Biochemist: Which surface of the target, the HTH-type transcriptional regulator SarZ, does this 63-residue minibinder cover?

The target sequence: MVSPKEVINELIVDVFNQILSIESDVLKERGVKLSMTEVHVLEAIKNTEDPTMGNVANKLRITMGTLTTSVNVLVKKEYVNRYRDEKDRRKVYLELNDQAKEVLAIHDEFHEEMVSSLLKDLNLEKDKILLKSLENISNYFKQRY

The starting binder: MSEEERDEREYREFLRELRAAIREARRQGNERLARELQEIYDETVAEGYASEDAIMEYYDLIQ

Structural biologist: It covers a helical patch including SarZ Met53, Met64 and Thr68, plus neighbouring strands and a loop bearing Arg82, Arg84, Arg90 and Lys91. The structures and binding changes discussed here are computed by a model, not measured.

Biochemist: What happens with Glu52→Arg and Asp53→Leu in the binder's third helix?

Structural biologist: The candidate is predicted to weaken binding greatly. Binder Glu52 originally hydrogen-bonds to the backbone of target Gly54 and Val92, while Asp53 forms a salt bridge with target Arg84. The candidate cannot be placed reliably, but losing two acids beside a basic surface is a plausible cause.

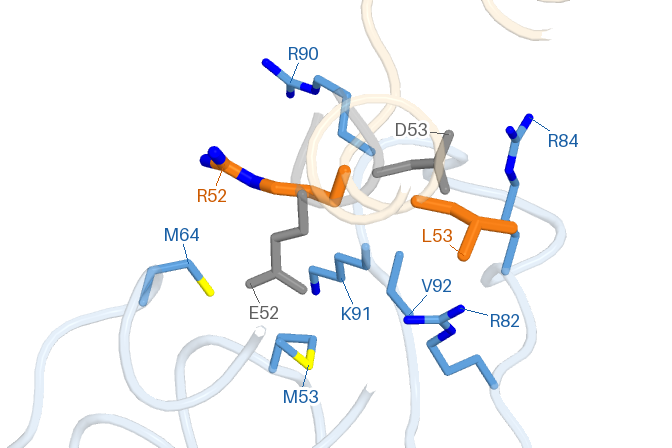
Glu52→Arg and Asp53→Leu, with old side chains gray, new ones orange, and target residues, including Arg84 and Val92, blue. Each close-up shows one of several predicted models, with close polar atoms joined by dashes; the text follows the consensus of the predictions, so the two can differ.

Biochemist: And Glu52→Ile alone?

Structural biologist: It is far inferior by the score. Binder Glu52 nestles among target Met53, Met64, Lys91 and Val92. Isoleucine's placement is uncertain; it might suit those hydrocarbon surfaces, but its side chain cannot accept hydrogen bonds.

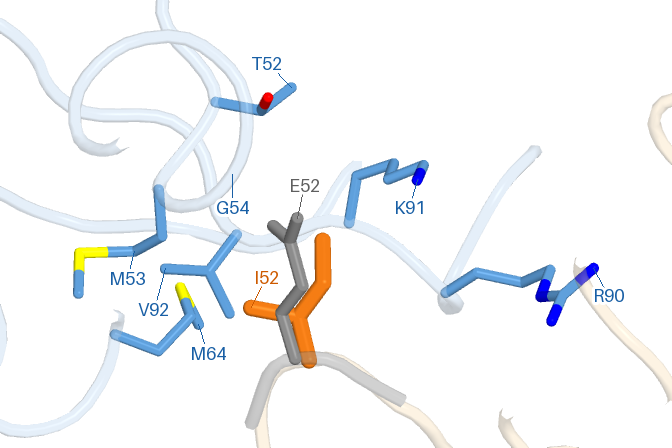
Glu52→Ile overlaid on the earlier pose, near target Met53, Gly54 and Val92.

Biochemist: What about Glu47→Asp with Tyr49→Gln?

Structural biologist: That pair is expected to reduce affinity. Binder Glu47, in the second helix, has no stable target contact here, whereas Tyr49, in the following loop, rests against target Arg90. Losing the ring may matter, though the new arrangement is unresolved.

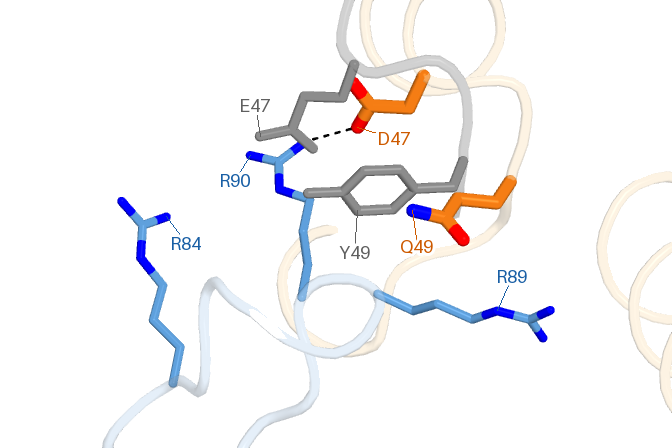
Tyr49→Gln and Glu47→Asp beside target Arg84, Arg89 and Arg90.

Biochemist: How do Glu47→Asp, Ala50→Gly and Glu52→Leu fare?

Structural biologist: They underperform badly in silico, with no dependable bound structure. Of the three original binder residues, only Glu52 steadily touches SarZ. Leucine lacks its carboxylate, and glycine may loosen the loop, but their effects cannot be separated.

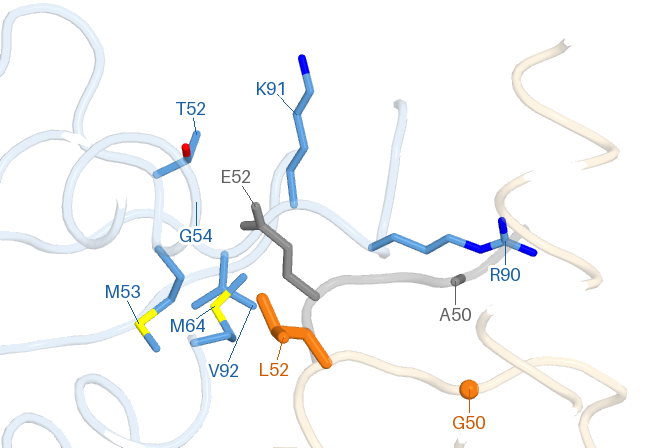
Glu52→Leu and Ala50→Gly near target Gly54, Lys91 and Val92.

Biochemist: And Glu52→Asp with Met56→Ile?

Structural biologist: The combination is predicted to be damaging. Binder Met56, in the third helix, lies against target Met53, Thr68, Arg82 and Val92. The new contacts are uncertain: aspartate keeps the charge but may fall short of the target backbone, and branched isoleucine may fit less well than flexible methionine.

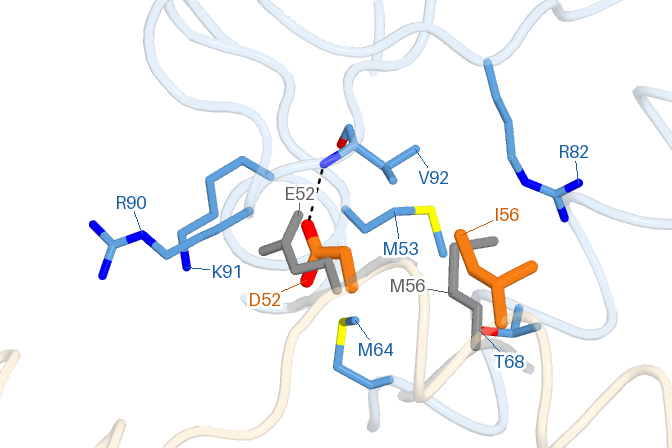
Glu52→Asp and Met56→Ile among target Met53, Thr68, Arg82 and Val92.

Biochemist: What does Tyr49→Phe do?

Structural biologist: It is predicted to strengthen binding and becomes the best design so far. The binder's ring now meets target Arg89 as well as Arg90. Without the hydroxyl, it may settle more comfortably against these long side chains.

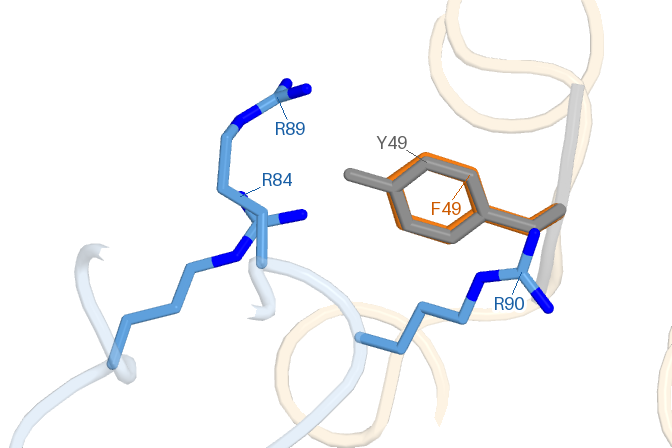
Tyr49→Phe beside target Arg84, Arg89 and Arg90.

Biochemist: Keeping Phe49, what about Glu36→Arg, Ile55→Gln and Asp60→Thr?

Structural biologist: This candidate outperforms the best design so far in silico, and all three edits carry forward. Binder position 36, in the second helix, has no steady partner either way. In the third helix, Gln55 only grazes target Met64, which isoleucine leaned on, and Thr60 preserves the hydrogen bond to target Asn72. Elsewhere, binder Glu52 gains a salt bridge to target Lys91, and binder Met56 reaches target Val71. The helix may sit better, but no single edit can take credit.

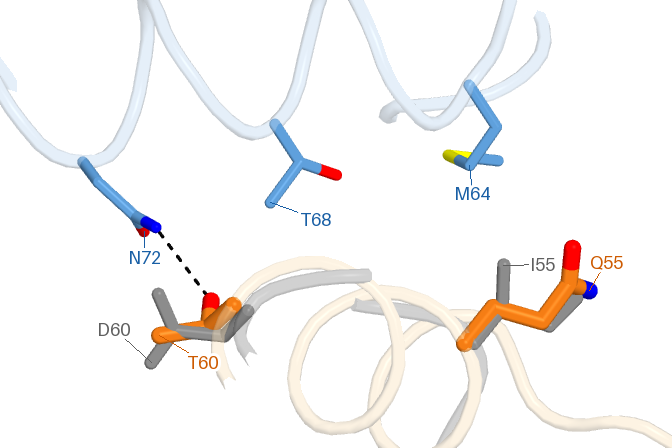
Asp60→Thr and Ile55→Gln with target Met64, Thr68 and Asn72.

Biochemist: What follows from Glu17→Ser, Met56→Ala and Tyr59→Phe?

Structural biologist: They are expected to reduce affinity sharply. Binder Glu17, in the first helix, makes no lasting target contact, but Met56 is well surrounded and Tyr59 covers target Met64, Gly65 and Thr68. Alanine could leave a cavity, although no trustworthy pose supports that guess.

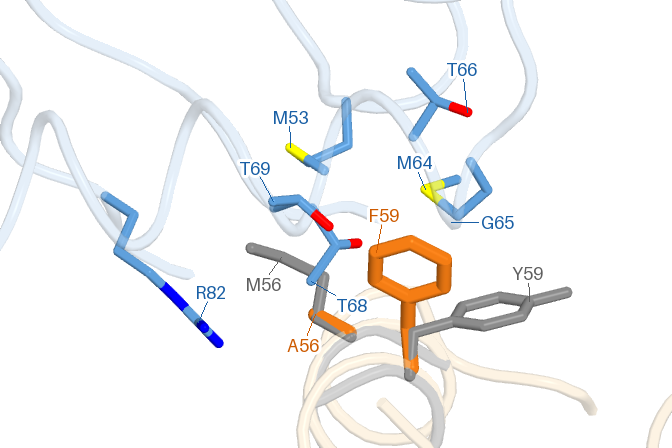
Met56→Ala and Tyr59→Phe overlaid on the earlier pose, near target Met53, Met64 and Thr68.

Biochemist: And Glu52→Trp with Asp53→Arg?

Structural biologist: By the score, the pair is far inferior. In the best design so far, binder Asp53 forms salt bridges with target Arg82 and Arg84. Arginine there could repel both, while tryptophan could crowd the glutamate's niche. Neither can be positioned with confidence.

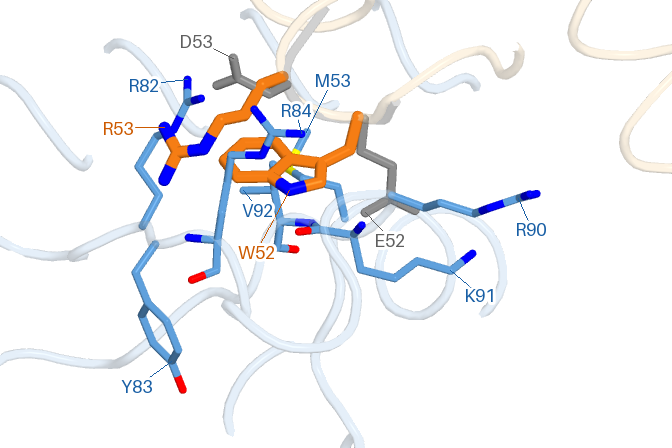
Glu52→Trp and Asp53→Arg overlaid on the earlier pose, near target Arg82, Arg84 and Lys91.

Biochemist: How about Glu52→Leu with Thr60→His?

Structural biologist: These are predicted to be severely damaging, and the binding geometry is unclear. Leucine cannot reproduce glutamate's salt bridge to target Lys91 or its side-chain hydrogen bonds. Whether histidine retains threonine's bond to target Asn72 is unknown.

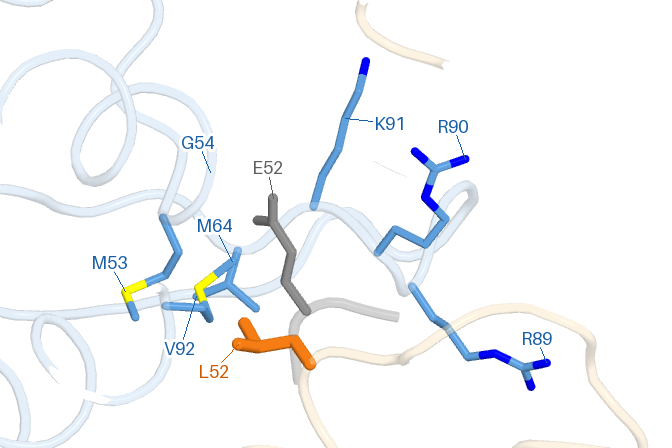
Glu52→Leu near target Gly54, Lys91 and Val92.

Biochemist: What about Asp53→Glu with Thr60→Ser?

Structural biologist: They are predicted to be tolerated, with essentially no change, and are not kept. Binder Glu53 retains the salt bridge to target Arg82 and still touches Arg84, though without that ion pair. Binder Ser60, another hydroxyl residue, maintains the bond to target Asn72.

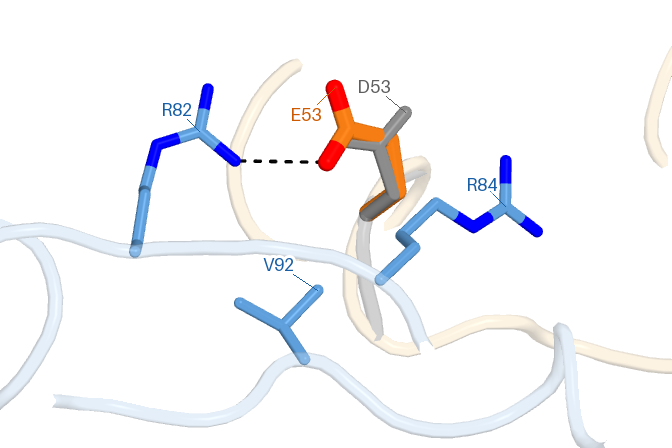
Asp53→Glu beside target Arg82, Arg84 and Val92.

Biochemist: And Asp7→Gln, Phe49→Trp and Glu52→Trp?

Structural biologist: Together they underperform by a wide margin in silico. Binder Asp7, in the first helix, normally pairs with target Arg90. Removing its charge while enlarging two other residues at that target loop may spoil the fit, but no reliable complex emerges.

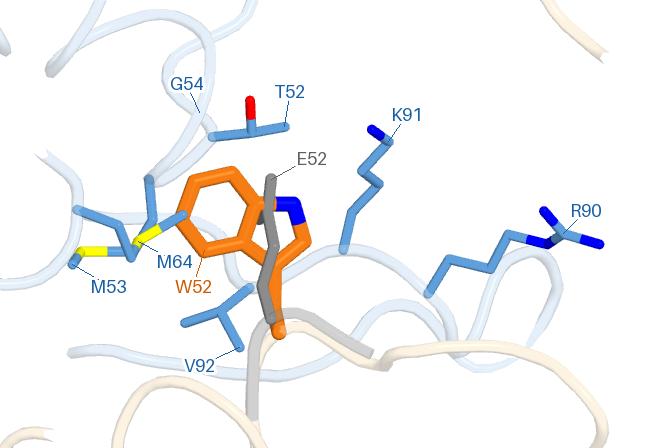
Glu52→Trp overlaid on the earlier pose, near target Met53, Arg90 and Lys91.

Biochemist: What does Phe49→Val do alone?

Structural biologist: It is predicted to weaken binding. Valine touches target Arg90 but misses Arg89, and binder Met56 loses contact with target Val71. Compared with both tyrosine and valine, phenylalanine seems better able to span the two arginines.

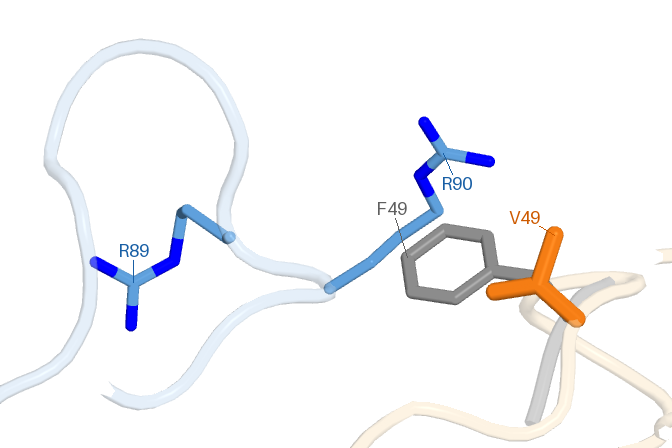
Phe49→Val against target Arg89 and Arg90.

Biochemist: And Glu52→Met?

Structural biologist: That is expected to reduce affinity greatly, leaving the pose in doubt. Methionine offers similar reach and flexibility but no carboxylate to engage the target backbone and Lys91. Filling the space is apparently insufficient.

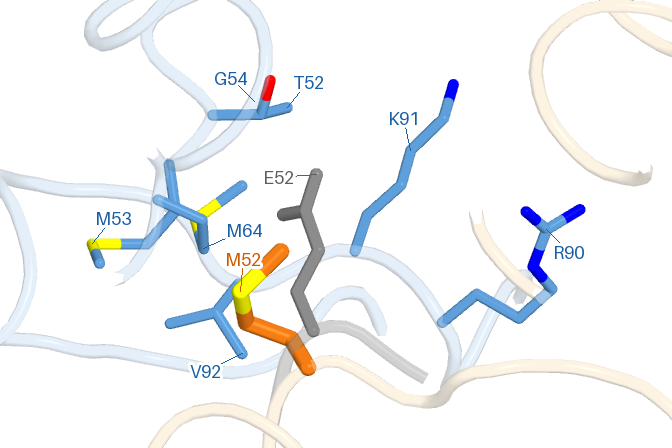
Glu52→Met among target Met53, Gly54, Lys91 and Val92.

Biochemist: How does Gln28→Arg fare?

Structural biologist: It is about level by the score and is not adopted. Neither side chain at this position in the binder's first helix contacts SarZ consistently.

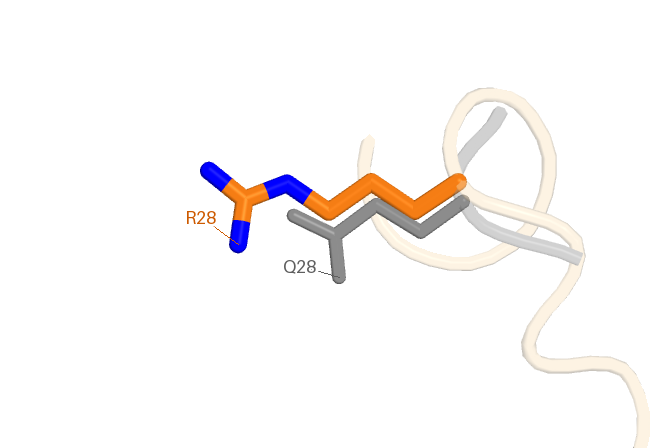
Gln28→Arg, with no target residue close enough to draw.

Biochemist: What about Ile40→Val with Asp53→Glu?

Structural biologist: The pair is expected to enhance affinity and gives the new best design so far. Binder position 40, in the second helix, lacks a steady target contact before and after. Binder Glu53 lies against target Arg84 without aspartate's salt bridges, and binder Met56 loses target Val71. Binder Glu47 pairs with target Arg84 in this design, but the contacts do not clearly explain the gain, especially as Asp53→Glu brings none alongside Thr60→Ser.

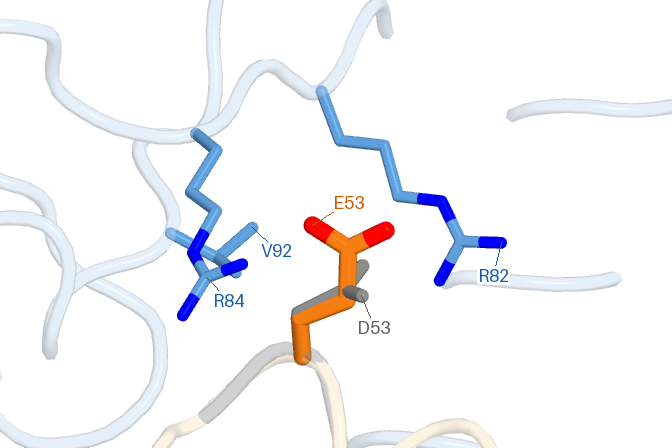
Asp53→Glu near target Arg82, Arg84 and Val92.

Biochemist: From there, what of Glu47→Asp, Glu53→Gln and Tyr59→Gln?

Structural biologist: They are predicted to be highly damaging. The edits shorten one acid beside target Arg84, neutralize another, and remove the ring over target Met64. Any could contribute, and the resulting contacts cannot be assigned.

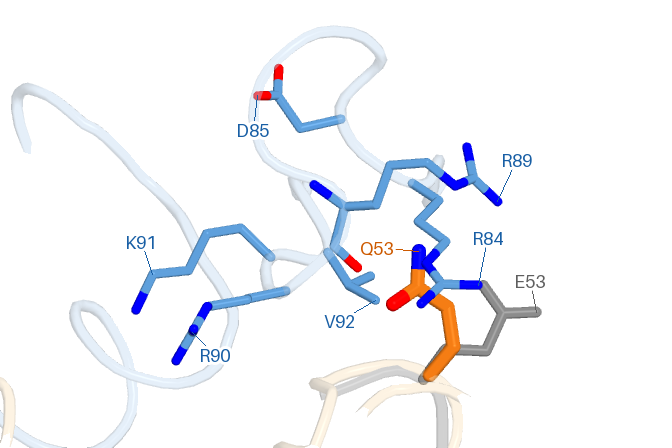
Glu53→Gln overlaid on the earlier pose, near target Arg84, Arg90 and Val92.

Biochemist: And Tyr59→Glu?

Structural biologist: It underperforms in silico. Glutamate still meets target Gly65 and Thr68 but loses Met64, suggesting that an aromatic ring suits this uncharged patch better than an acid does.

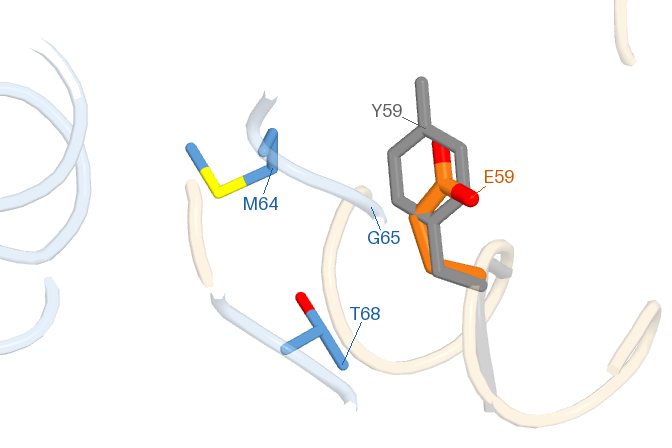
Tyr59→Glu against target Met64, Gly65 and Thr68.

Biochemist: What happens with Phe49→Leu, Glu52→Ile and Glu53→Asn?

Structural biologist: This candidate is predicted to weaken binding substantially. It gives up the ring against target Arg89 and Arg90, the carboxylate now bonded to the backbone of target Met53, Gly54 and Val92, and the acid beside target Arg84. Those losses may compound, though its placement is unreliable.

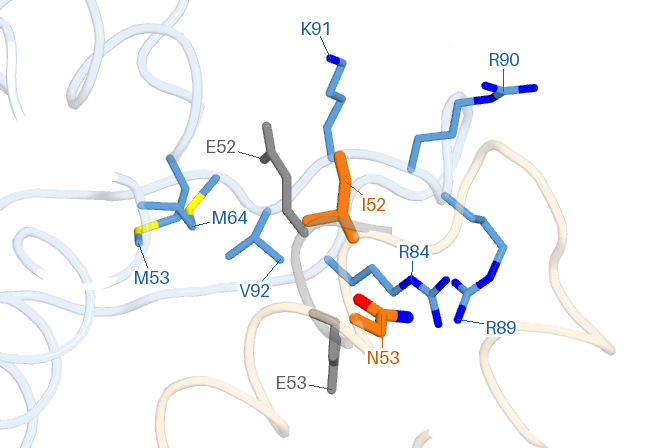
Glu52→Ile and Glu53→Asn overlaid on the earlier pose, near target Met53, Arg84 and Val92.

Biochemist: Which design is best overall?

Structural biologist: The one carrying Glu36→Arg, Ile40→Val, Tyr49→Phe, Asp53→Glu, Ile55→Gln and Asp60→Thr. It is far superior to the start by the score, and its interface is predicted with confidence.

Its sequence: MSEEERDEREYREFLRELRAAIREARRQGNERLARRLQEVYDETVAEGFASEEAQMEYYTLIQ

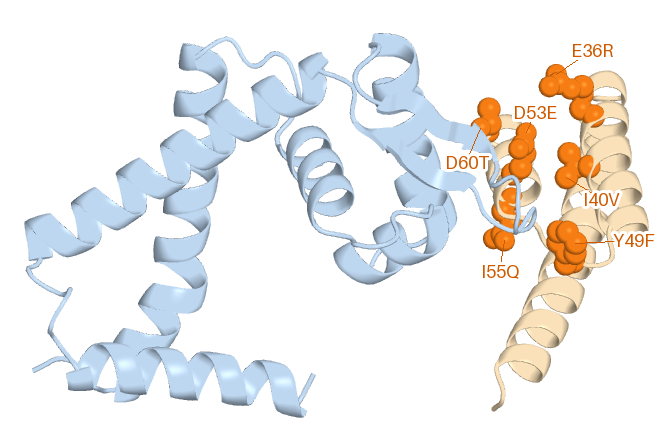
The final complex, with SarZ pale blue, the binder pale orange, and side chains that differ from the start as orange spheres.

Biochemist: So what does SarZ want from a binder?

Structural biologist: The predictions favor glutamate at binder position 52 above all, apparently because its carboxylate reaches the target backbone. They also favor Phe49 across target Arg89 and Arg90, and Tyr59 over target Met64. Binder Met56 looks worth keeping against target Met53 and Val92, though it is never edited alone.

Around that core, the favored design has acids at binder positions 7, 47 and 53 facing target arginines, and a small hydrogen-bonding residue at 60 for target Asn72, though the evidence there comes from combined edits. The predictions argue against hydrophobic or bulky replacements at binder position 52, valine at 49, glutamate at 59 and, less certainly, stripping negative charge from the face that meets the target's arginines.